The starting design was a 126-residue nanobody with no reliably modelled position on its target, a Ca2+-binding EF-hand superfamily protein from Bacillales (possibly one domain of it). All structures and binding effects described here came from computation, not measurement.

Target sequence: MKIKKSKAERKRDRAILQQYHKKMTEDALNPLYEQFVKWKDGSLPYDELTDFIHQFHKHNQEIWKTFHYFDNEQLIFEAKKNN

Starting nanobody: QVQLQESGGGLVQAGGSLTLSCAVSGLIARFLSVGWFRQAPGKEREFVAAIGPHDGSTYYTDSVKGRFTISRDNAKNTVFLQMNSLKPEDTAVYYCAATNNWLNIRLSGPSEYDYWGQGTQVTVSS

This is the structural model for those sequences.
Amino acid sequence: MKIKKSKAERKRDRAILQQYHKKMTEDALNPLYEQFVKWKDGSLPYDELTDFIHQFHKHNQEIWKTFHYFDNEQLIFEAKKNN
Amino acid sequence: QVQLQESGGGLVQAGGSLTLSCAVSGLIARFLSVGWFRQAPGKEREFVAAIGPHDGSTYYTDSVKGRFTISRDNAKNTVFLQMNSLKPEDTAVYYCAATNNWLNIRLSGPSEYDYWGQGTQVTVSS
Repeated sequence: MKIKKSKAERKRDRAILQQYHKKMTEDALNPLYEQFVKWKDGSLPYDELTDFIHQFHKHNQEIWKTFHYFDNEQLIFEAKKNN
Repeated sequence: QVQLQESGGGLVQAGGSLTLSCAVSGLIARFLSVGWFRQAPGKEREFVAAIGPHDGSTYYTDSVKGRFTISRDNAKNTVFLQMNSLKPEDTAVYYCAATNNWLNIRLSGPSEYDYWGQGTQVTVSS
């Protein structure tokens, strides 16, 4: 059986997913921002910062996979639980 | 919502072993760093060990190094604390905790962790 969503429901769902993706990405960026501050203040060596940037890239790839490969309904359900 | 539930606590003789489990629920569970803390009567909650979400990076307080091992099964969203060579001084309520500060697993302060379990009692008799 097909599940039909209205045009308005699809638009609302996209907005929910967009906000959840944004939240997960921004929460992941905050720890990296802290390392940039330490590097700028002289307490973190440049090579450690570049390693943290690499680790963030891997972390962000997993975030993108979540929003690309997970079922939209499962993600929307989870997004509503976290609002 | 992220929820954490500890299990595996109990009474064990000194020199014995015990495995604690922490089930982490929620879609974002696999992105979180998870730590174990413990609290003995009349003492502050203290850091035991932590594990990161990705590459198995771990961090331990000095008093448990070589005796305790933290591990993670991402398929089950479960974190384990294997406790070997237990001493009466290890007696405490053990808490698992989680933070979205995925990058720094050396966060040993309880205030750095956003999500907490209810705790499981470990008692080591002499």

Residues were numbered sequentially along each chain, not by an antibody scheme. Each step altered the best design so far, called the parent sequence.

## Step 1: positions 27 and 31

The nanobody's CDR1 loop received asparagine in place of Leu27 and tyrosine in place of Phe31; neither original residue had assignable contacts. Taken together, the changes appeared to disfavor predicted binding. The variant also lacked a dependable pose, so contacts offered no explanation.

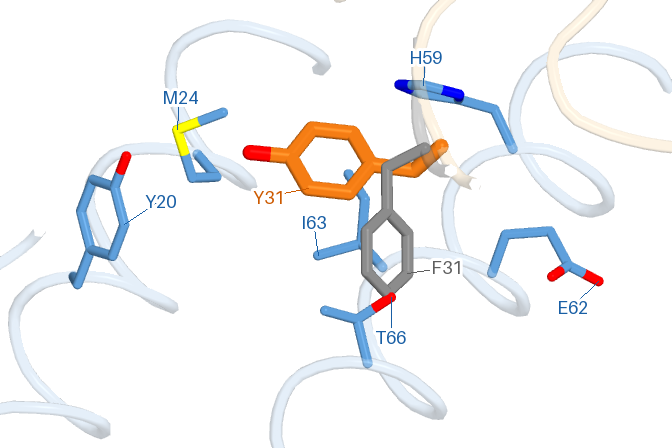
Tyrosine (orange) in place of Phe31 (gray) near target His59, Glu62 and Thr66 (blue), with the parent overlaid on the variant's pose. Throughout, dashed lines are the polar contacts of just the one model drawn; the text counts only contacts that most of the models share.

## Step 2: positions 31 and 101

Tyrosine in place of Phe31 was paired with tyrosine in place of Asn101 in CDR3, again without known starting contacts. The parent sequence was predicted to remain the better binder. The two phenolic side chains left the nanobody's placement unresolved.

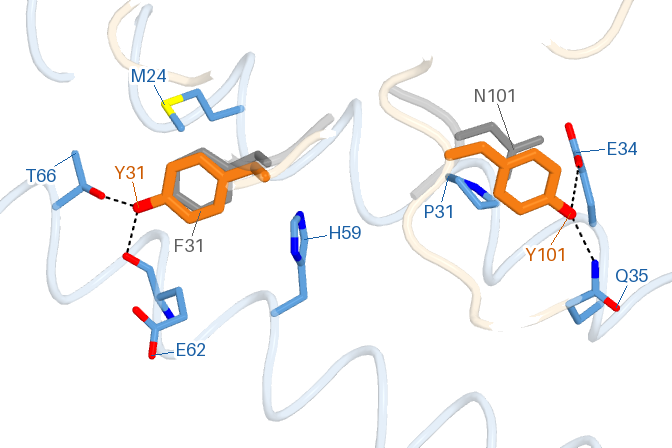
Tyrosines in place of Phe31 and Asn101, with target Pro31, Glu34, His59 and Glu62.

## Step 3: positions 28 and 31

CDR1 took alanine in place of Ile28 and arginine in place of Phe31, neither of which had an established partner. This variant's computed binding was weaker than that of the parent sequence. Trading hydrophobic bulk for a methyl group and a positive charge produced no credible docking.

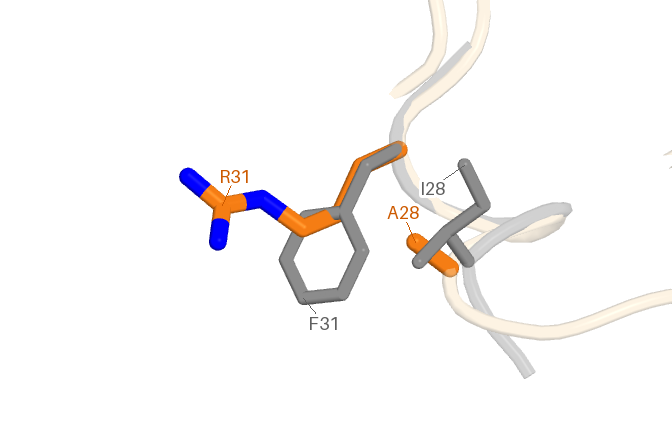
Alanine in place of Ile28 and arginine in place of Phe31, parent overlaid on variant, with no target residue close enough to draw.

## Step 4: positions 27 and 31

Phenylalanine in place of Leu27 accompanied lysine in place of Phe31, in the still unplaced CDR1. Predicted affinity declined. No trustworthy interface emerged, and neither change could be singled out as the cause.

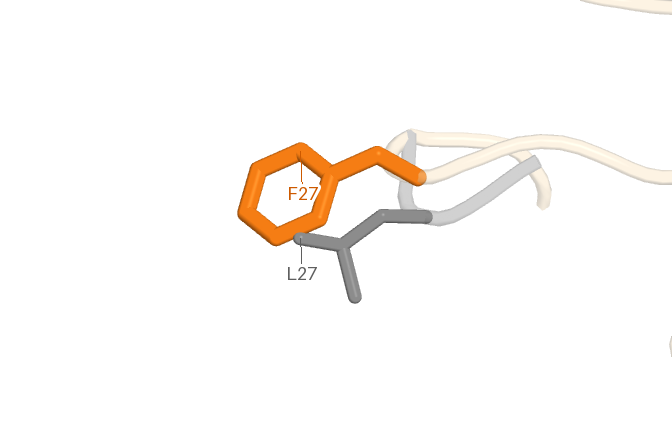
Phenylalanine in place of Leu27, parent overlaid on variant, with no target residue within drawing range.

## Step 5: positions 100 and 101

CDR3 received tyrosine in place of Asn100 and arginine in place of Asn101, two positions without defined contacts. Jointly, these changes appeared to work against modelled binding. The pose stayed uncertain, and the starting design was retained.

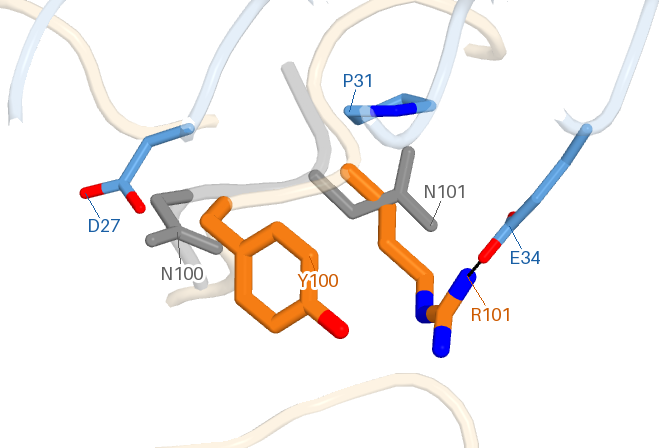
Tyrosine in place of Asn100 and arginine in place of Asn101, with target Asp27, Pro31 and Glu34.

## Step 6: positions 28 and 31

CDR1 took methionine in place of Ile28 and threonine in place of Phe31, neither previously placed against the target. The parent sequence was predicted to be outperformed, and both changes were carried forward.

A well-defined pose now appeared. The nanobody's Met28 lay against target Met24, Ile63 and Thr66, and its Thr31 against target His59 and Glu62. Flexible, unbranched methionine may have fitted this largely nonpolar patch, while compact threonine may have let the loop approach closely. Their contributions were not separated.

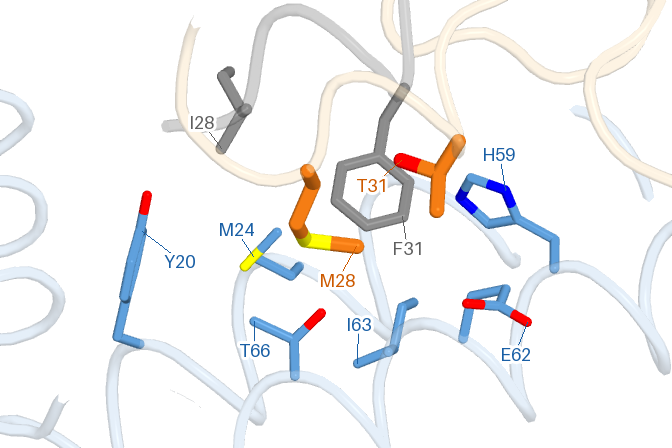
Methionine in place of Ile28 and threonine in place of Phe31, with target Met24, His59, Glu62, Ile63 and Thr66.

## Step 7: positions 54, 102 and 108

The changes were tyrosine in place of His54 in CDR2, and tyrosine in place of Trp102 and threonine in place of Ser108 in CDR3. His54 had touched target Lys58 and hydrogen-bonded to His59. Trp102 had bonded to the target's Ala28 backbone and contacted Ala28, Leu32, Phe52, Gln55, Phe56 and His59. Ser108 had no stable partner.

This variant's predicted binding was stronger, and it became the parent sequence. Tyr54 preserved the histidine's contacts, Tyr102 kept the backbone bond and packing with target Ala28, Phe56 and His59, and Thr108 remained unengaged. The nanobody's Met28 gained target Glu62, while its Leu103 lost target Gln35. These contacts did not readily explain the gain.

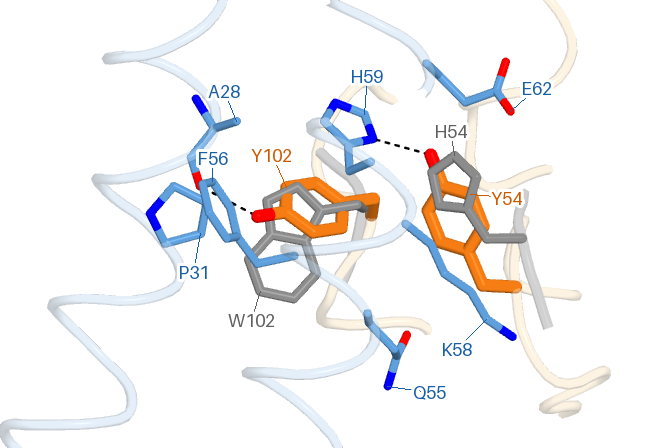
Tyrosines in place of His54 and Trp102, with target Ala28, Phe56, Lys58 and His59.

## Step 8: positions 27 and 102

Alanine in place of Leu27 was combined with arginine in place of Tyr102. Leu27 had rested against target Tyr20, Phe70, Leu75 and Glu78, and Tyr102 against target Ala28, Phe56 and His59. Predicted affinity fell sharply, and the defined pose disappeared. Alanine was probably too short for the first patch and arginine poorly suited to the second, although either could have dominated.

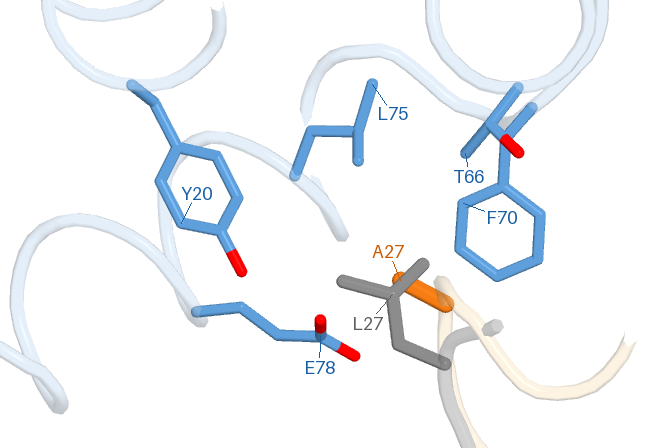
Alanine in place of Leu27, with target Tyr20, Phe70, Leu75 and Glu78.

## Step 9: positions 52 and 55

CDR2 received histidine in place of Gly52, which had no steady contact, and serine in place of Asp55, which had formed a salt bridge with target Lys58. Together, the changes appeared to favor computed binding, and both were kept. The nanobody's His52 reached target Gln55, while Ser55 had no lasting partner. The added packing may have helped, and the salt bridge was apparently dispensable.

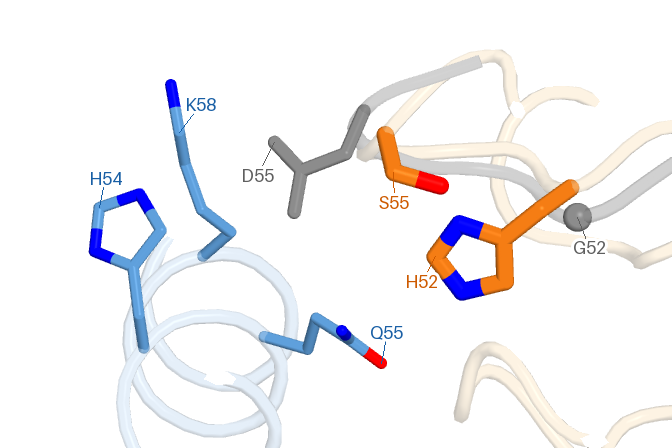
Histidine in place of Gly52 and serine in place of Asp55, with target His54, Gln55 and Lys58.

## Step 10: positions 30 and 104

The nanobody took glutamine in place of Arg30, which had formed a salt bridge with target Glu62, and serine in place of Asn104, whose backbone had hydrogen-bonded to target Gln55. The parent sequence was predicted to be surpassed, and this variant replaced it. Gln30 held Glu62 through a hydrogen bond. Ser104 kept the backbone bond and added another to Gln55, plausibly because its short side chain positioned the hydroxyl well.

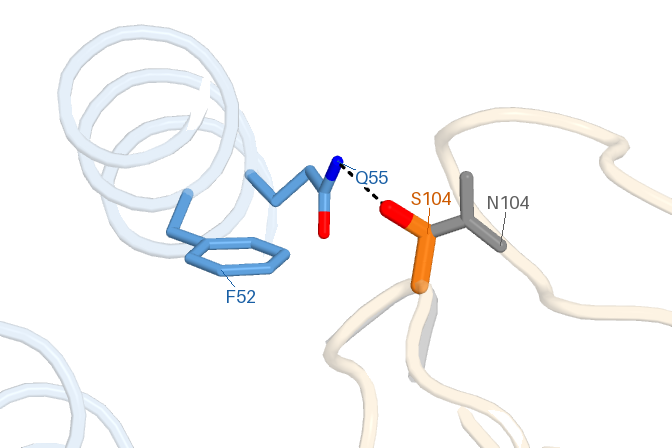
Serine in place of Asn104, with target Phe52 and Gln55.

## Step 11: positions 28, 30 and 54

This step put isoleucine in place of Met28, arginine in place of Gln30 and phenylalanine in place of Tyr54. Met28 had contacted target Met24, Glu62, Ile63 and Thr66, and Gln30 had bonded to Glu62. Tyr54 had lain along target Lys58, His59 and Glu62, hydrogen-bonding to His59.

Modelled binding was far weaker than that of the parent sequence, and no reliable pose remained. Arg30 had been compatible with docking earlier, so branched isoleucine or the missing tyrosine hydroxyl seemed likelier causes.

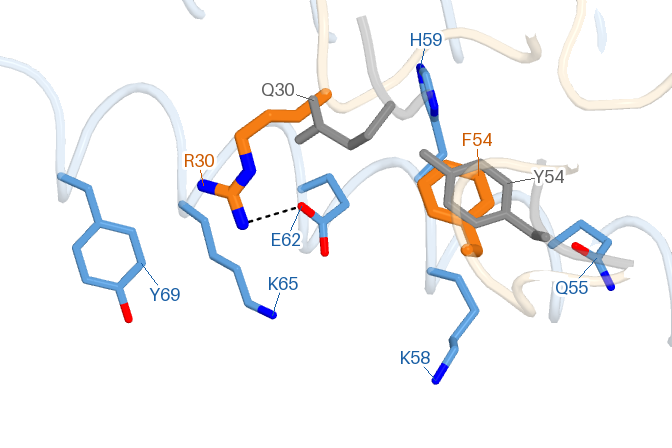
Phenylalanine in place of Tyr54 and arginine in place of Gln30, with target Lys58, His59 and Glu62.

## Step 12: positions 31, 54 and 103

The changes were isoleucine in place of Thr31, glutamate in place of Tyr54 and phenylalanine in place of Leu103. Thr31 and Tyr54 had both touched target His59 and Glu62, while Leu103 had met target Pro31 and Phe52. Predicted affinity dropped steeply, and the placement became uncertain. Glutamate may have been repelled by Glu62, and the two larger hydrophobic residues may have crowded the interface.

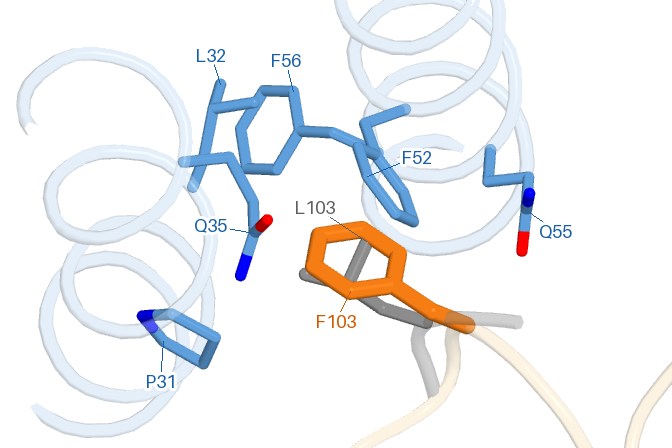
Phenylalanine in place of Leu103, with target Pro31, Leu32, Gln35 and Phe52.

## Step 13: positions 27, 31 and 101

The nanobody received valine in place of Leu27, valine in place of Thr31 and aspartate in place of Asn101. Leu27 had covered the target patch around Tyr20 and Leu75, Thr31 had met target His59 and Glu62, and Asn101 had only grazed target Pro31.

Collectively, the changes appeared to disfavor predicted binding strongly. Val27 kept target Phe70 and Glu78 and gained Gln74, but lost Tyr20 and Leu75, suggesting insufficient reach. Val31 retained the threonine's contacts without its hydroxyl, and Asp101 had no steady partner.

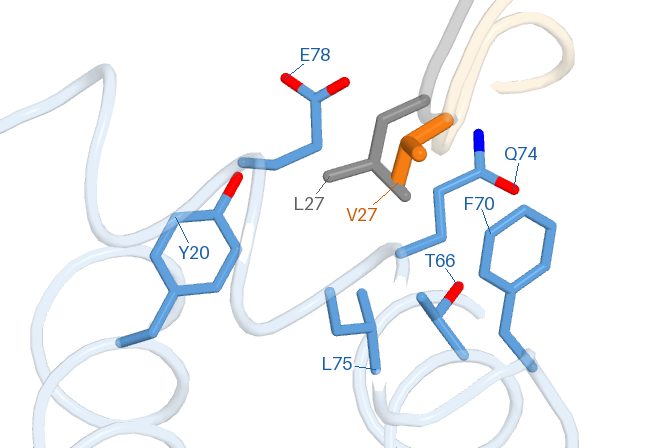
Valine in place of Leu27, with target Tyr20, Phe70, Gln74, Leu75 and Glu78.

## Step 14: positions 28, 54 and 101

This step introduced histidine in place of Met28, asparagine in place of Tyr54 and tyrosine in place of Asn101. These had respectively touched the target's Met24 patch, lain along its Lys58 and His59, and brushed its Pro31. The parent sequence was predicted to remain much the better binder. The variant could not be placed reliably, perhaps because polar histidine suited the nonpolar patch poorly and asparagine lacked a ring for packing.

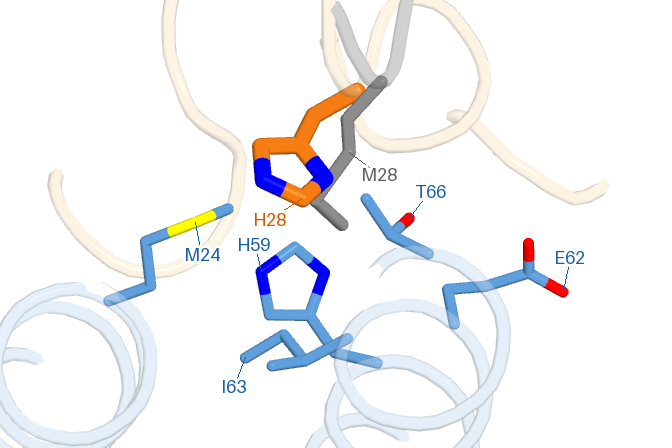
Histidine in place of Met28 near target Met24, Ile63 and Thr66, with the variant overlaid on the parent's pose.

## Step 15: positions 34 and 104

Leucine in place of Val34, a CDR1 residue without steady target contact, accompanied asparagine in place of Ser104, which had bonded twice to target Gln55. Computed binding was weaker than that of the parent sequence. Leu34 remained unengaged, and Asn104 kept only the backbone bond. This agreed with step 10 in suggesting a useful serine hydroxyl, though an internal effect of Leu34 was not excluded.

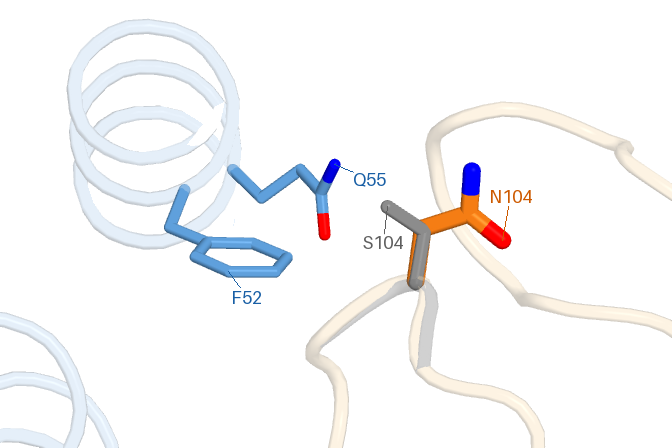
Asparagine in place of Ser104, with target Phe52 and Gln55.

## Step 16: positions 102 and 103

CDR3 took leucine in place of Tyr102 and arginine in place of Leu103. Tyr102 had bonded to the target's Ala28 backbone and touched Ala28, Pro31, Gln55, Phe56 and His59; Leu103 had contacted target Pro31 and Phe52.

Predicted affinity declined markedly. Leu102 touched only target Phe52 and Gln55, and Arg103 made just a backbone hydrogen bond to target Gln35. The nanobody's Ser104 lost both bonds to target Gln55, which instead met its His52, Pro53 and Ser55. CDR3 had probably shifted out of its seat.

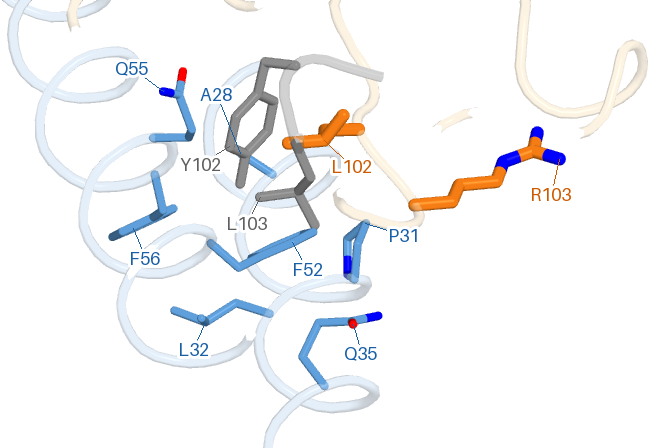
Leucine in place of Tyr102 and arginine in place of Leu103, with target Ala28, Pro31, Gln35, Phe52 and Gln55.

## Step 17: positions 31 and 102

Serine in place of Thr31, which had touched target His59 and Glu62, was paired with phenylalanine in place of Tyr102, which had bonded to the target's Ala28 backbone. Together, they appeared strongly unfavorable for modelled binding.

Ser31 only skimmed its partners. Phe102 kept most ring contacts but lacked the hydrogen bond. The nanobody's Ser104 lost its bonds to target Gln55 and its Ile105 left target Phe52, although its His52 regained Gln55. The missing threonine methyl and tyrosine hydroxyl may each have loosened a loop.

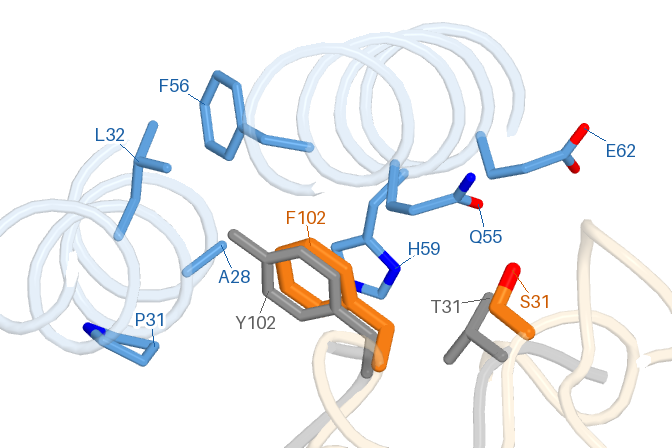
Serine in place of Thr31 and phenylalanine in place of Tyr102, with target Ala28, Phe56, His59 and Glu62.

## The resulting design

The best design was that of step 10, which combined the changes from steps 6, 7, 9 and 10. It had a confidently modelled interface and far better predicted binding than the starting nanobody.

Final sequence: QVQLQESGGGLVQAGGSLTLSCAVSGLMAQTLSVGWFRQAPGKEREFVAAIHPYSGSTYYTDSVKGRFTISRDNAKNTVFLQMNSLKPEDTAVYYCAATNNYLSIRLTGPSEYDYWGQGTQVTVSS

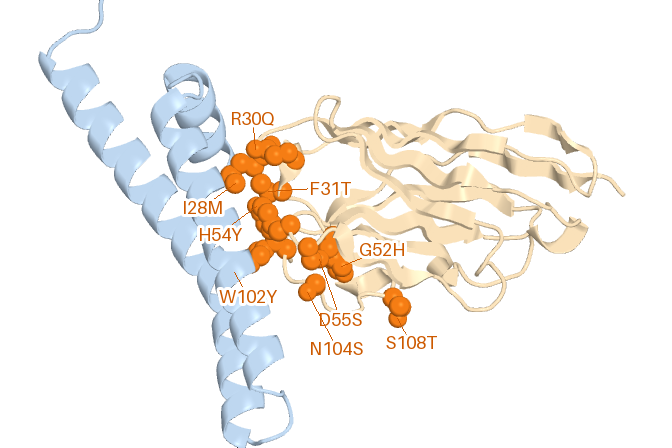
The final complex, with the target pale blue, the nanobody pale orange and side chains differing from the start as orange spheres.

On this largely helical surface, the predictions favored long hydrophobic side chains in CDR1: Leu27 against target Tyr20, Phe70 and Leu75, and Met28 against target Met24, Ile63 and Thr66. Around target His59 and Glu62, they favored compact Thr31, neutral Gln30 and the hydrogen-bonding ring of Tyr54. The nanobody's Gln1 added a backbone bond to target Glu78.

In CDR3, they favored an aromatic hydrogen-bond donor at position 102 to reach the target's Ala28 backbone, aliphatic Leu103 and Ile105 against target Phe52, and small, polar Ser104 beside target Gln55. Neither early salt bridge appeared necessary.

The predictions argued against shortening the nanobody's Leu27, replacing its Met28 or Thr31, removing hydrogen-bonding capacity at 54 or 102, and putting charge at 54, 102 or 103. Because every step combined changes, these single-position preferences remained inferences.